The target is a carrier domain-containing protein from Streptomycetaceae.

Target sequence: MTTQQTPALETVTEHLLGIFRQALDFDGAGPDDALPDLGGESMTIIKIAVAIEEGYGAEVPLELFLQRPTARQVAEAVLAAQPQEAR

Starting binder sequence: PSILYEEPWRVLKEIYRRFPNSPELQELLESKLDYFIKIIELEKQGENEEELEEKLRRKYEEFLKEADKIIDEEEEEQEEENN

Folding the sequences together gives this model.
Amino acid sequence: MTTQQTPALETVTEHLLGIFRQALDFDGAGPDDALPDLGGESMTIIKIAVAIEEGYGAEVPLELFLQRPTARQVAEAVLAAQPQEAR
Amino acid sequence: PSILYEEPWRVLKEIYRRFPNSPELQELLESKLDYFIKIIELEKQGENEEELEEKLRRKYEEFLKEADKIIDEEEEEQEEENN
Repeated sequence: MTTQQTPALETVTEHLLGIFRQALDFDGAGPDDALPDLGGESMTIIKIAVAIEEGYGAEVPLELFLQRPTARQVAEAVLAAQPQEAR
Repeated sequence: PSILYEEPWRVLKEIYRRFPNSPELQELLESKLDYFIKIIELEKQGENEEELEEKLRRKYEEFLKEADKIIDEEEEEQEEENN
């Protein structure tokens, strides 16, 4: 069974994990930990979204954060958003 | 999908982007985002749309007024330094 992980996904996931850790002030966060389980609050969500937009130029919808996302899942959404609406 | 949630979300992010070192704005952003999230979850459950839209409008107008006051203070400080 092939996975959805690609070199770009791994790279973006690592960047988002760094953003998660910085916004949470918690170096123990892993790429598959759901943000609410790490203590992510509303201010944390805003910080993460702004950092993503500054780093990738992609708007991040609020509904993504309502789905209990992990850093990996956010990375998937970021990569999907860049090509699907720009055309 | 309702555009009402996109505009408040974009405004919250813009305020933080422009004023990342303001504890007063951060506290305001946190409380208002919590409320907006609650309304979105109720809407997904099929709650009364008219009541939800009115609550959202009132809270968003309250948010804009409160944010505007804090932003005006910080912009006045920046303009004073230019002169």

All structures and outcomes described here are computed predictions, and none has been checked by experiment.

## Mutant 1

L29Y + L33I + I37S is predicted to destabilize the complex relative to the starting design, the first incumbent. The binder's L33 lies on helix 2, against target S42, I45, I46 and L62, whereas I33 rests on target L66 instead. S37 nearly loses the contact that I37 makes with that leucine. Y29 reaches target S42 and I46, but binder D34 gives up its hydrogen bond to that serine. The new contacts apparently fail to repay the loss of nonpolar packing.

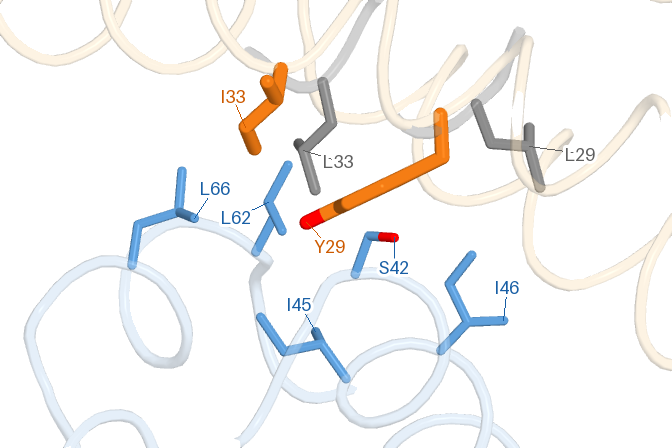
L33I and L29Y near target S42, I45, I46, L62 and L66, with the old binder overlaid on the new pose, old side chains gray, new ones orange and target residues blue. Dashes in these pictures mark polar contacts in a single prediction; the discussion ignores those that don't recur across predictions.

## Mutant 2

Q26N + K44A leaves predicted binding essentially unchanged, and the incumbent stays. On binder helix 2, the shorter amide of N26 still meets target M43. K44 only grazes target L66, so trimming it to alanine removes little.

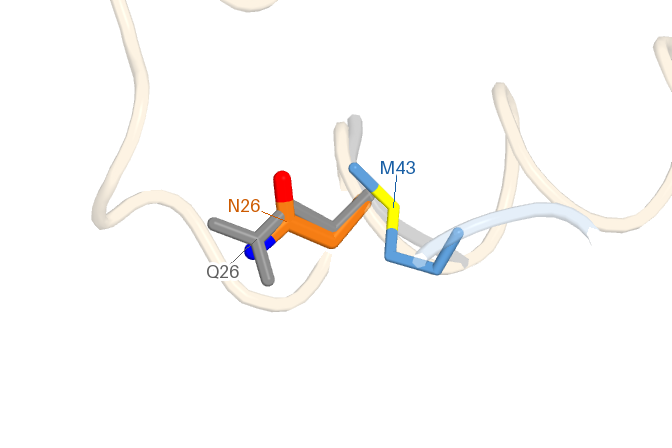
Q26N beside target M43.

## Mutant 3

Q26V + L33K + D34L + K44D is a poorer predicted binder. V26, L34 and D44 make no lasting contact, so the binder loses its packing at target M43 and its hydrogen bond to target S42. K33 merely brushes target E41 and S42, plausibly because a charged side chain is ill suited to the leucine's nonpolar site. New contacts from binder E6 to target P61 and L62 do not make up the difference.

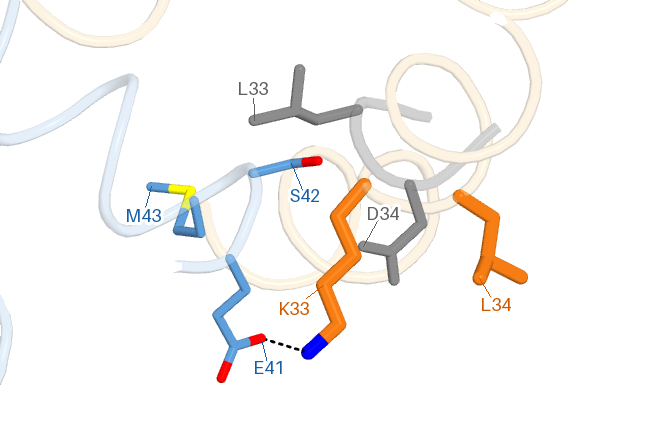
L33K and D34L near target E41, S42 and M43, with the old binder overlaid on the new pose.

## Mutant 4

E30K + K32M + N48D + E80A is predicted to stabilize the complex and becomes the incumbent. Binder E30, on helix 2, sits close to the like charge of target E41. K30 only skims target E41, S42 and M43, but it removes that repulsion. This is a likely source of the gain, although the other substitutions, none of which holds a target contact, may contribute. Binder F36 also takes over from I40 against target L62.

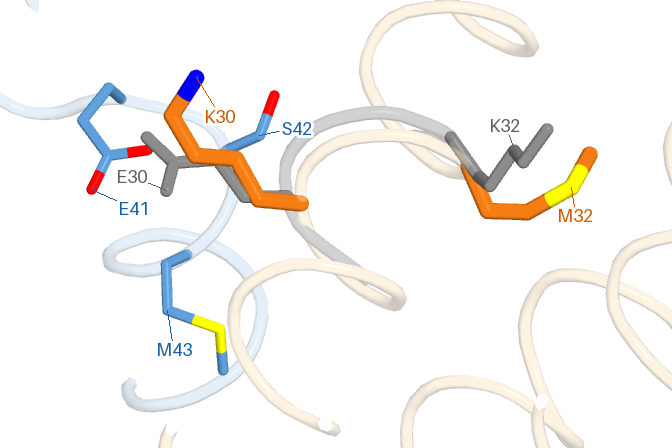
E30K and K32M, with target E41, S42 and M43.

## Mutant 5

For L4I + Q26N + K30I + L33K, the predicted effect is negative. I4 is away from the target, N26 keeps target M43, and I30 scarcely reaches target S42. Lysine again fails to fill the site of L33, this time holding no contact at all. On helix 1, binder W9 also loses target F65 and its hydrogen bond to the backbone of target V60, suggesting that the disturbance spreads across the interface.

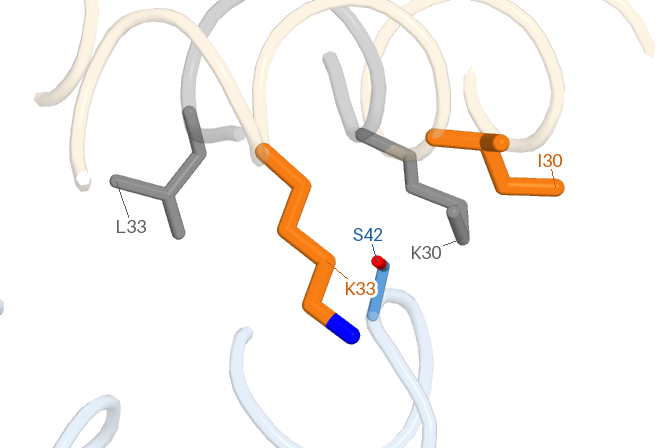
L33K and K30I near target S42, with the old binder overlaid on the new pose.

## Mutant 6

I3K + L33S is expected to be a weaker binder. Position 3 is out of contact before and after, which points toward position 33. The small, polar serine has only glancing contact with target S42 and I46 and no longer reaches I45 or L62. Lost hydrophobic burial is the probable cost.

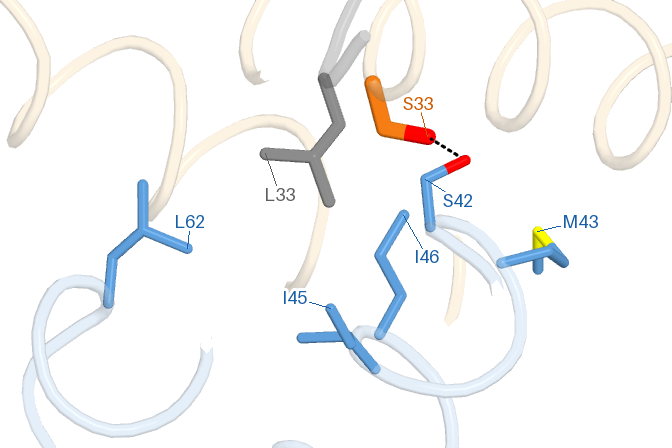
L33S among target S42, M43, I45, I46 and L62.

## Mutant 7

P1S + K30R + A80E is a better predicted binder and replaces the incumbent. Where K30 has only fleeting contacts, R30 forms a salt bridge with target E41 and lies against target M43. Arginine's reach and broad guanidinium group seem well suited to this spot. It is the likeliest contributor, since neither S1 nor the restored E80 engages the target, but it is not tested alone.

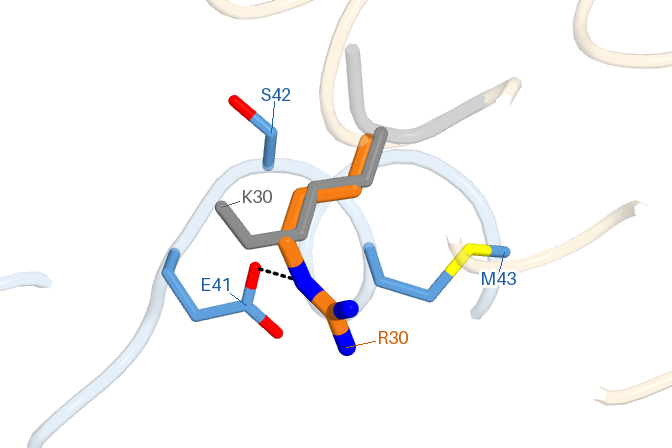
K30R beside target E41, S42 and M43.

## Mutant 8

With L33I + I37S + I40M, predicted stability is about the same, and the incumbent is kept. I33 retains target S42 and I46 but lets go of I45 and L62, while S37 still meets target L66. Binder M40 extends beyond that leucine to target L62 and E63. The flexible methionine may compensate for what isoleucine leaves uncovered. Mutant 1 shares L33I + I37S and fares worse, but it also differs at other positions.

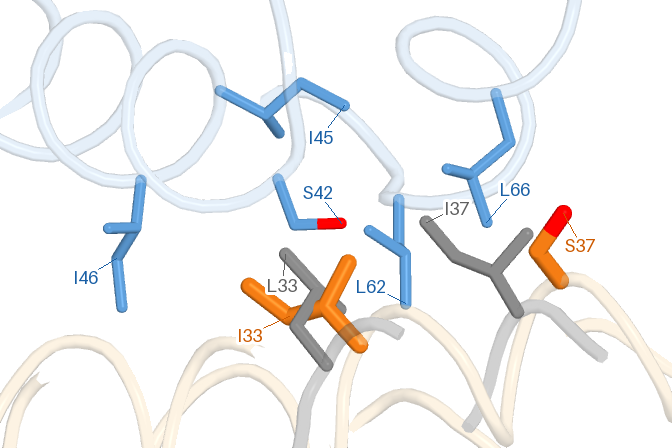
L33I and I37S with target S42, I45, I46, L62 and L66.

## Mutant 9

L33E + D34Q is predicted to destabilize the complex severely. E33 hydrogen-bonds to the backbone of target I45 and I46 but abandons target L62. Burying a carboxylate among nonpolar side chains probably costs more than those bonds return. Q34 loses the aspartate's hydrogen bond to target S42, and binder W9 parts from target F65 and the V60 backbone.

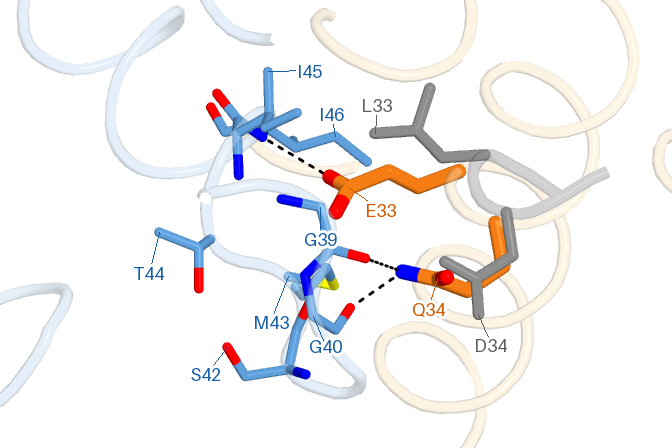
L33E and D34Q near target G39, G40, S42, M43, T44, I45 and I46.

## Mutant 10

The predicted effect of Y5F + Q26N + E27R + R58K is neutral, so the incumbent stands. Binder positions 5, 27 and 58 have no persistent contact with either side chain. As in mutant 2, asparagine preserves the contact of Q26 with target M43.

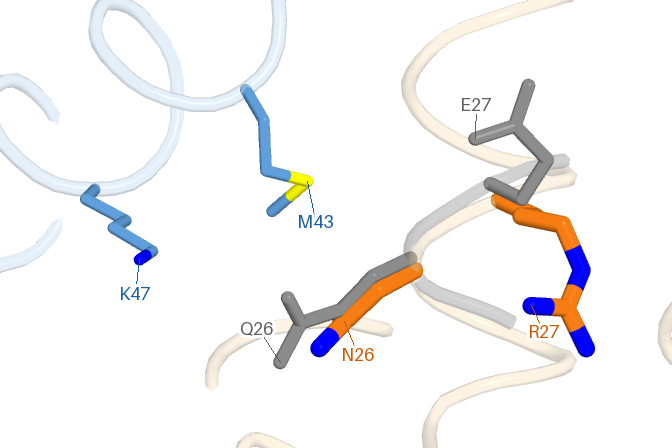
Q26N and E27R near target M43 and K47.

## Mutant 11

K13R + L29F is expected to bind more weakly. On binder helix 1, K13 lays its aliphatic stem across target A49, V50 and E53 and forms a salt bridge with that glutamate. R13 keeps the bridge but packs only on target V50. On helix 2, F29 adds target I46 to the leucine's contact with M43. Arginine may fit less snugly, or the ring may crowd the interface; the contacts do not settle which.

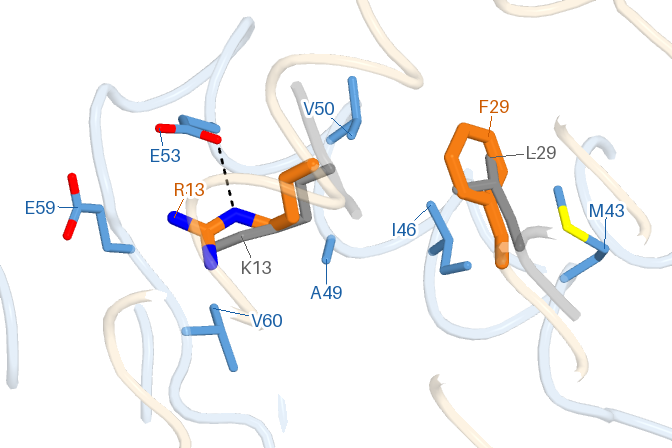
K13R and L29F with target M43, I46, A49, V50, E53, E59 and V60.

## Mutant 12

L12A + R30M + F36I is about as good a predicted binder as the incumbent, which remains. M30 keeps target M43 without the salt bridge to E41, so that bridge appears dispensable in this combination. A12 drops a marginal contact with target I46, I36 largely withdraws from target L62, and binder W9 loses target I45, V60 and F65. Binder Y5 may offset these losses by packing on target L62 and hydrogen-bonding to E63.

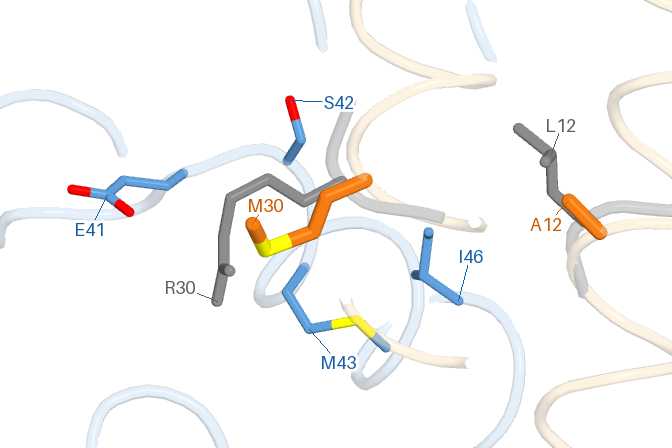
R30M and L12A near target E41, S42, M43 and I46.

## Mutant 13

W9F + R10L + R17K + I40V has no clear effect on predicted stability and is not carried forward. F9 still covers target I45, A49 and L62, but it loses I46 and F65 and lacks the indole NH that bonds to the V60 backbone. L10 forfeits the salt bridge to target E59. K17 preserves the bridge to target E53, V40 stays on target L66, and binder L12 settles against target I46. The retained nonpolar packing may explain the tolerance.

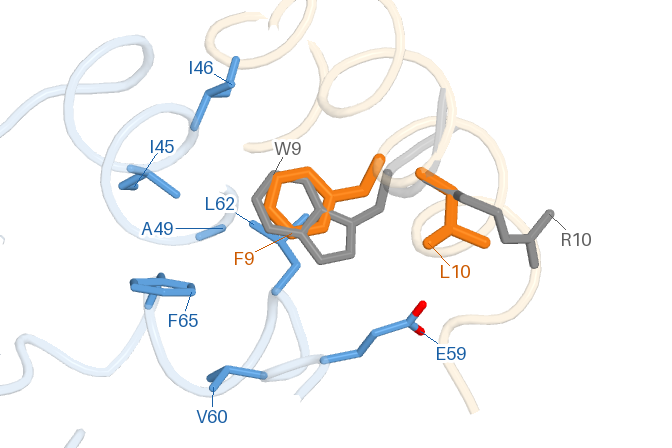
W9F and R10L with target I45, I46, A49, E59, V60, L62 and F65.

## Mutant 14

For Y16H + Q26E + L33W + I40Y, the predicted effect is strongly negative. Binder H16 meets the same target residues as the tyrosine (M43, I46, K47 and V50), while E26 keeps target M43 and Y40 keeps target L66. W33 trades target I46 for L66. Binder W9 meanwhile loses target I45 and I46, and binder D34 loses its bond to target S42. The bulky indole may be displacing its neighbors, although the other substitutions could share the cost.

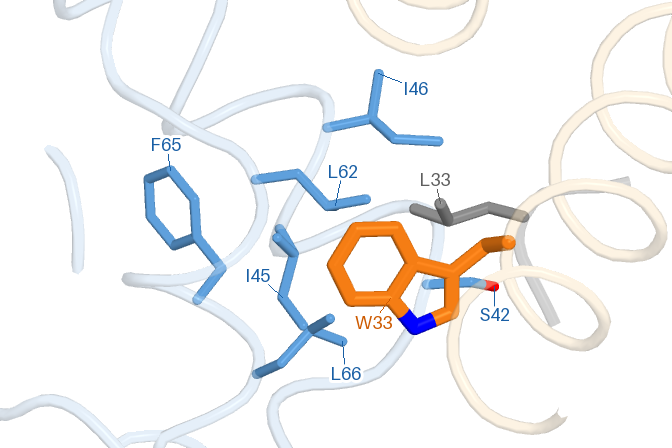
L33W among target S42, I45, I46, L62, F65 and L66.

## Mutant 15

R10D + R30W is a much poorer predicted binder. D10 loses the salt bridge to target E59, and W30 offers target E41 a hydrogen bond in place of a charge pair. Binder R17 also loses its bridge to target E53. Mutants 12 and 13 each tolerate losing one of the substituted arginines, so the penalty may come from losing both, from presenting aspartate to an acidic surface, or from tryptophan's bulk.

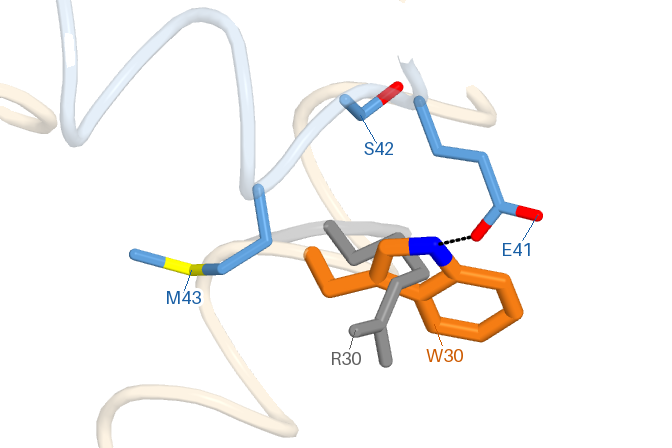
R30W beside target E41, S42 and M43.

## Mutant 16

K13R + Q26K + L33Y + I40N is predicted to destabilize the complex. R13 again keeps the salt bridge to target E53 with reduced packing, now only on A49. K26 and N40 retain target M43 and L66, respectively. Y33 misses target I46, while binder W9 loses target I45 and binder I37 loses target L66. As with tryptophan, an aromatic ring at position 33 may disturb the surrounding fit.

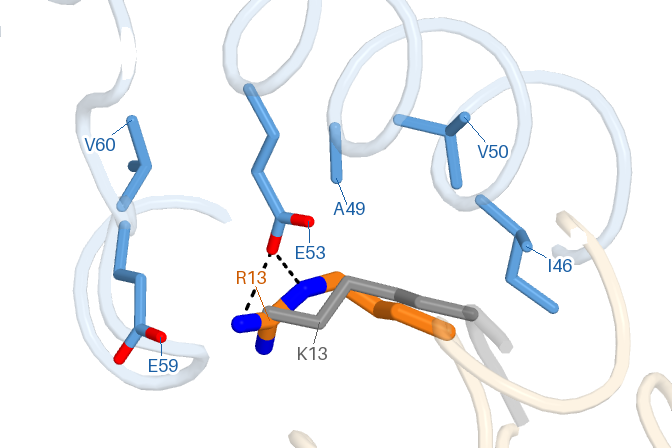
K13R near target I46, A49, V50, E53, E59 and V60.

## Mutant 17

P8V + E54R is expected to be a stronger binder and becomes the incumbent. Neither binder position, on helix 1 and helix 3 respectively, holds a target contact before or after, so contacts do not explain the gain. Replacing proline may steady helix 1, and the charge reversal may complement the acidic target, but both ideas are conjecture.

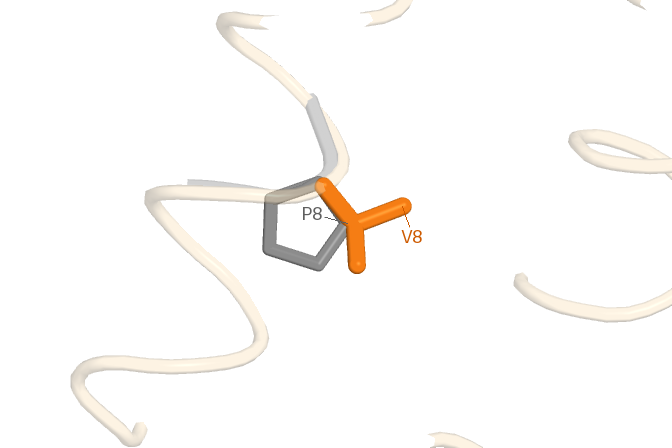
P8V, with no target residue close enough to be drawn.

## What the target wants

Mutant 17 is the best design overall and a far better predicted binder than the start, with a confidently modelled interface. It carries P1S + P8V + E30R + K32M + N48D + E54R.

Final binder sequence: SSILYEEVWRVLKEIYRRFPNSPELQELLRSMLDYFIKIIELEKQGEDEEELERKLRRKYEEFLKEADKIIDEEEEEQEEENN

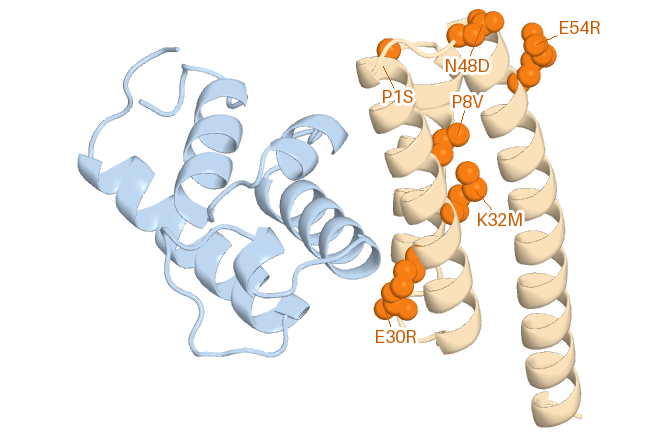
The final complex, with the target pale blue, the binder pale orange and side chains that differ from the start as orange spheres.

The predictions favor nonpolar coverage of target I45, I46, A49 and L62, supplied by binder W9 and L33. Position 9 is aromatic throughout, and phenylalanine is tolerated in one combination. Position 33 favors a medium-sized aliphatic residue: leucine, or isoleucine with suitable neighbors. Every mutant with a charged, small polar or aromatic residue there is predicted to be weaker, though each also carries other substitutions.

Around this core, binder Y16 covers target M43, I46, K47 and V50, and binder Q26 and L29 also meet M43. Binder F36, I37 and I40 lie against target L62 or L66 and accept some variation. Binder D34 hydrogen-bonds to target S42, and both mutants that replace it are poorer predicted binders.

At the acidic edges, the predictions favor positive charge: binder K13 and R17 at target E53, with R17 also reaching target E54, and binder R30 at target E41. Individual salt bridges can be spared in some combinations. The features to avoid are acidic side chains facing target E41 or E59, and charge or excess bulk at binder position 33.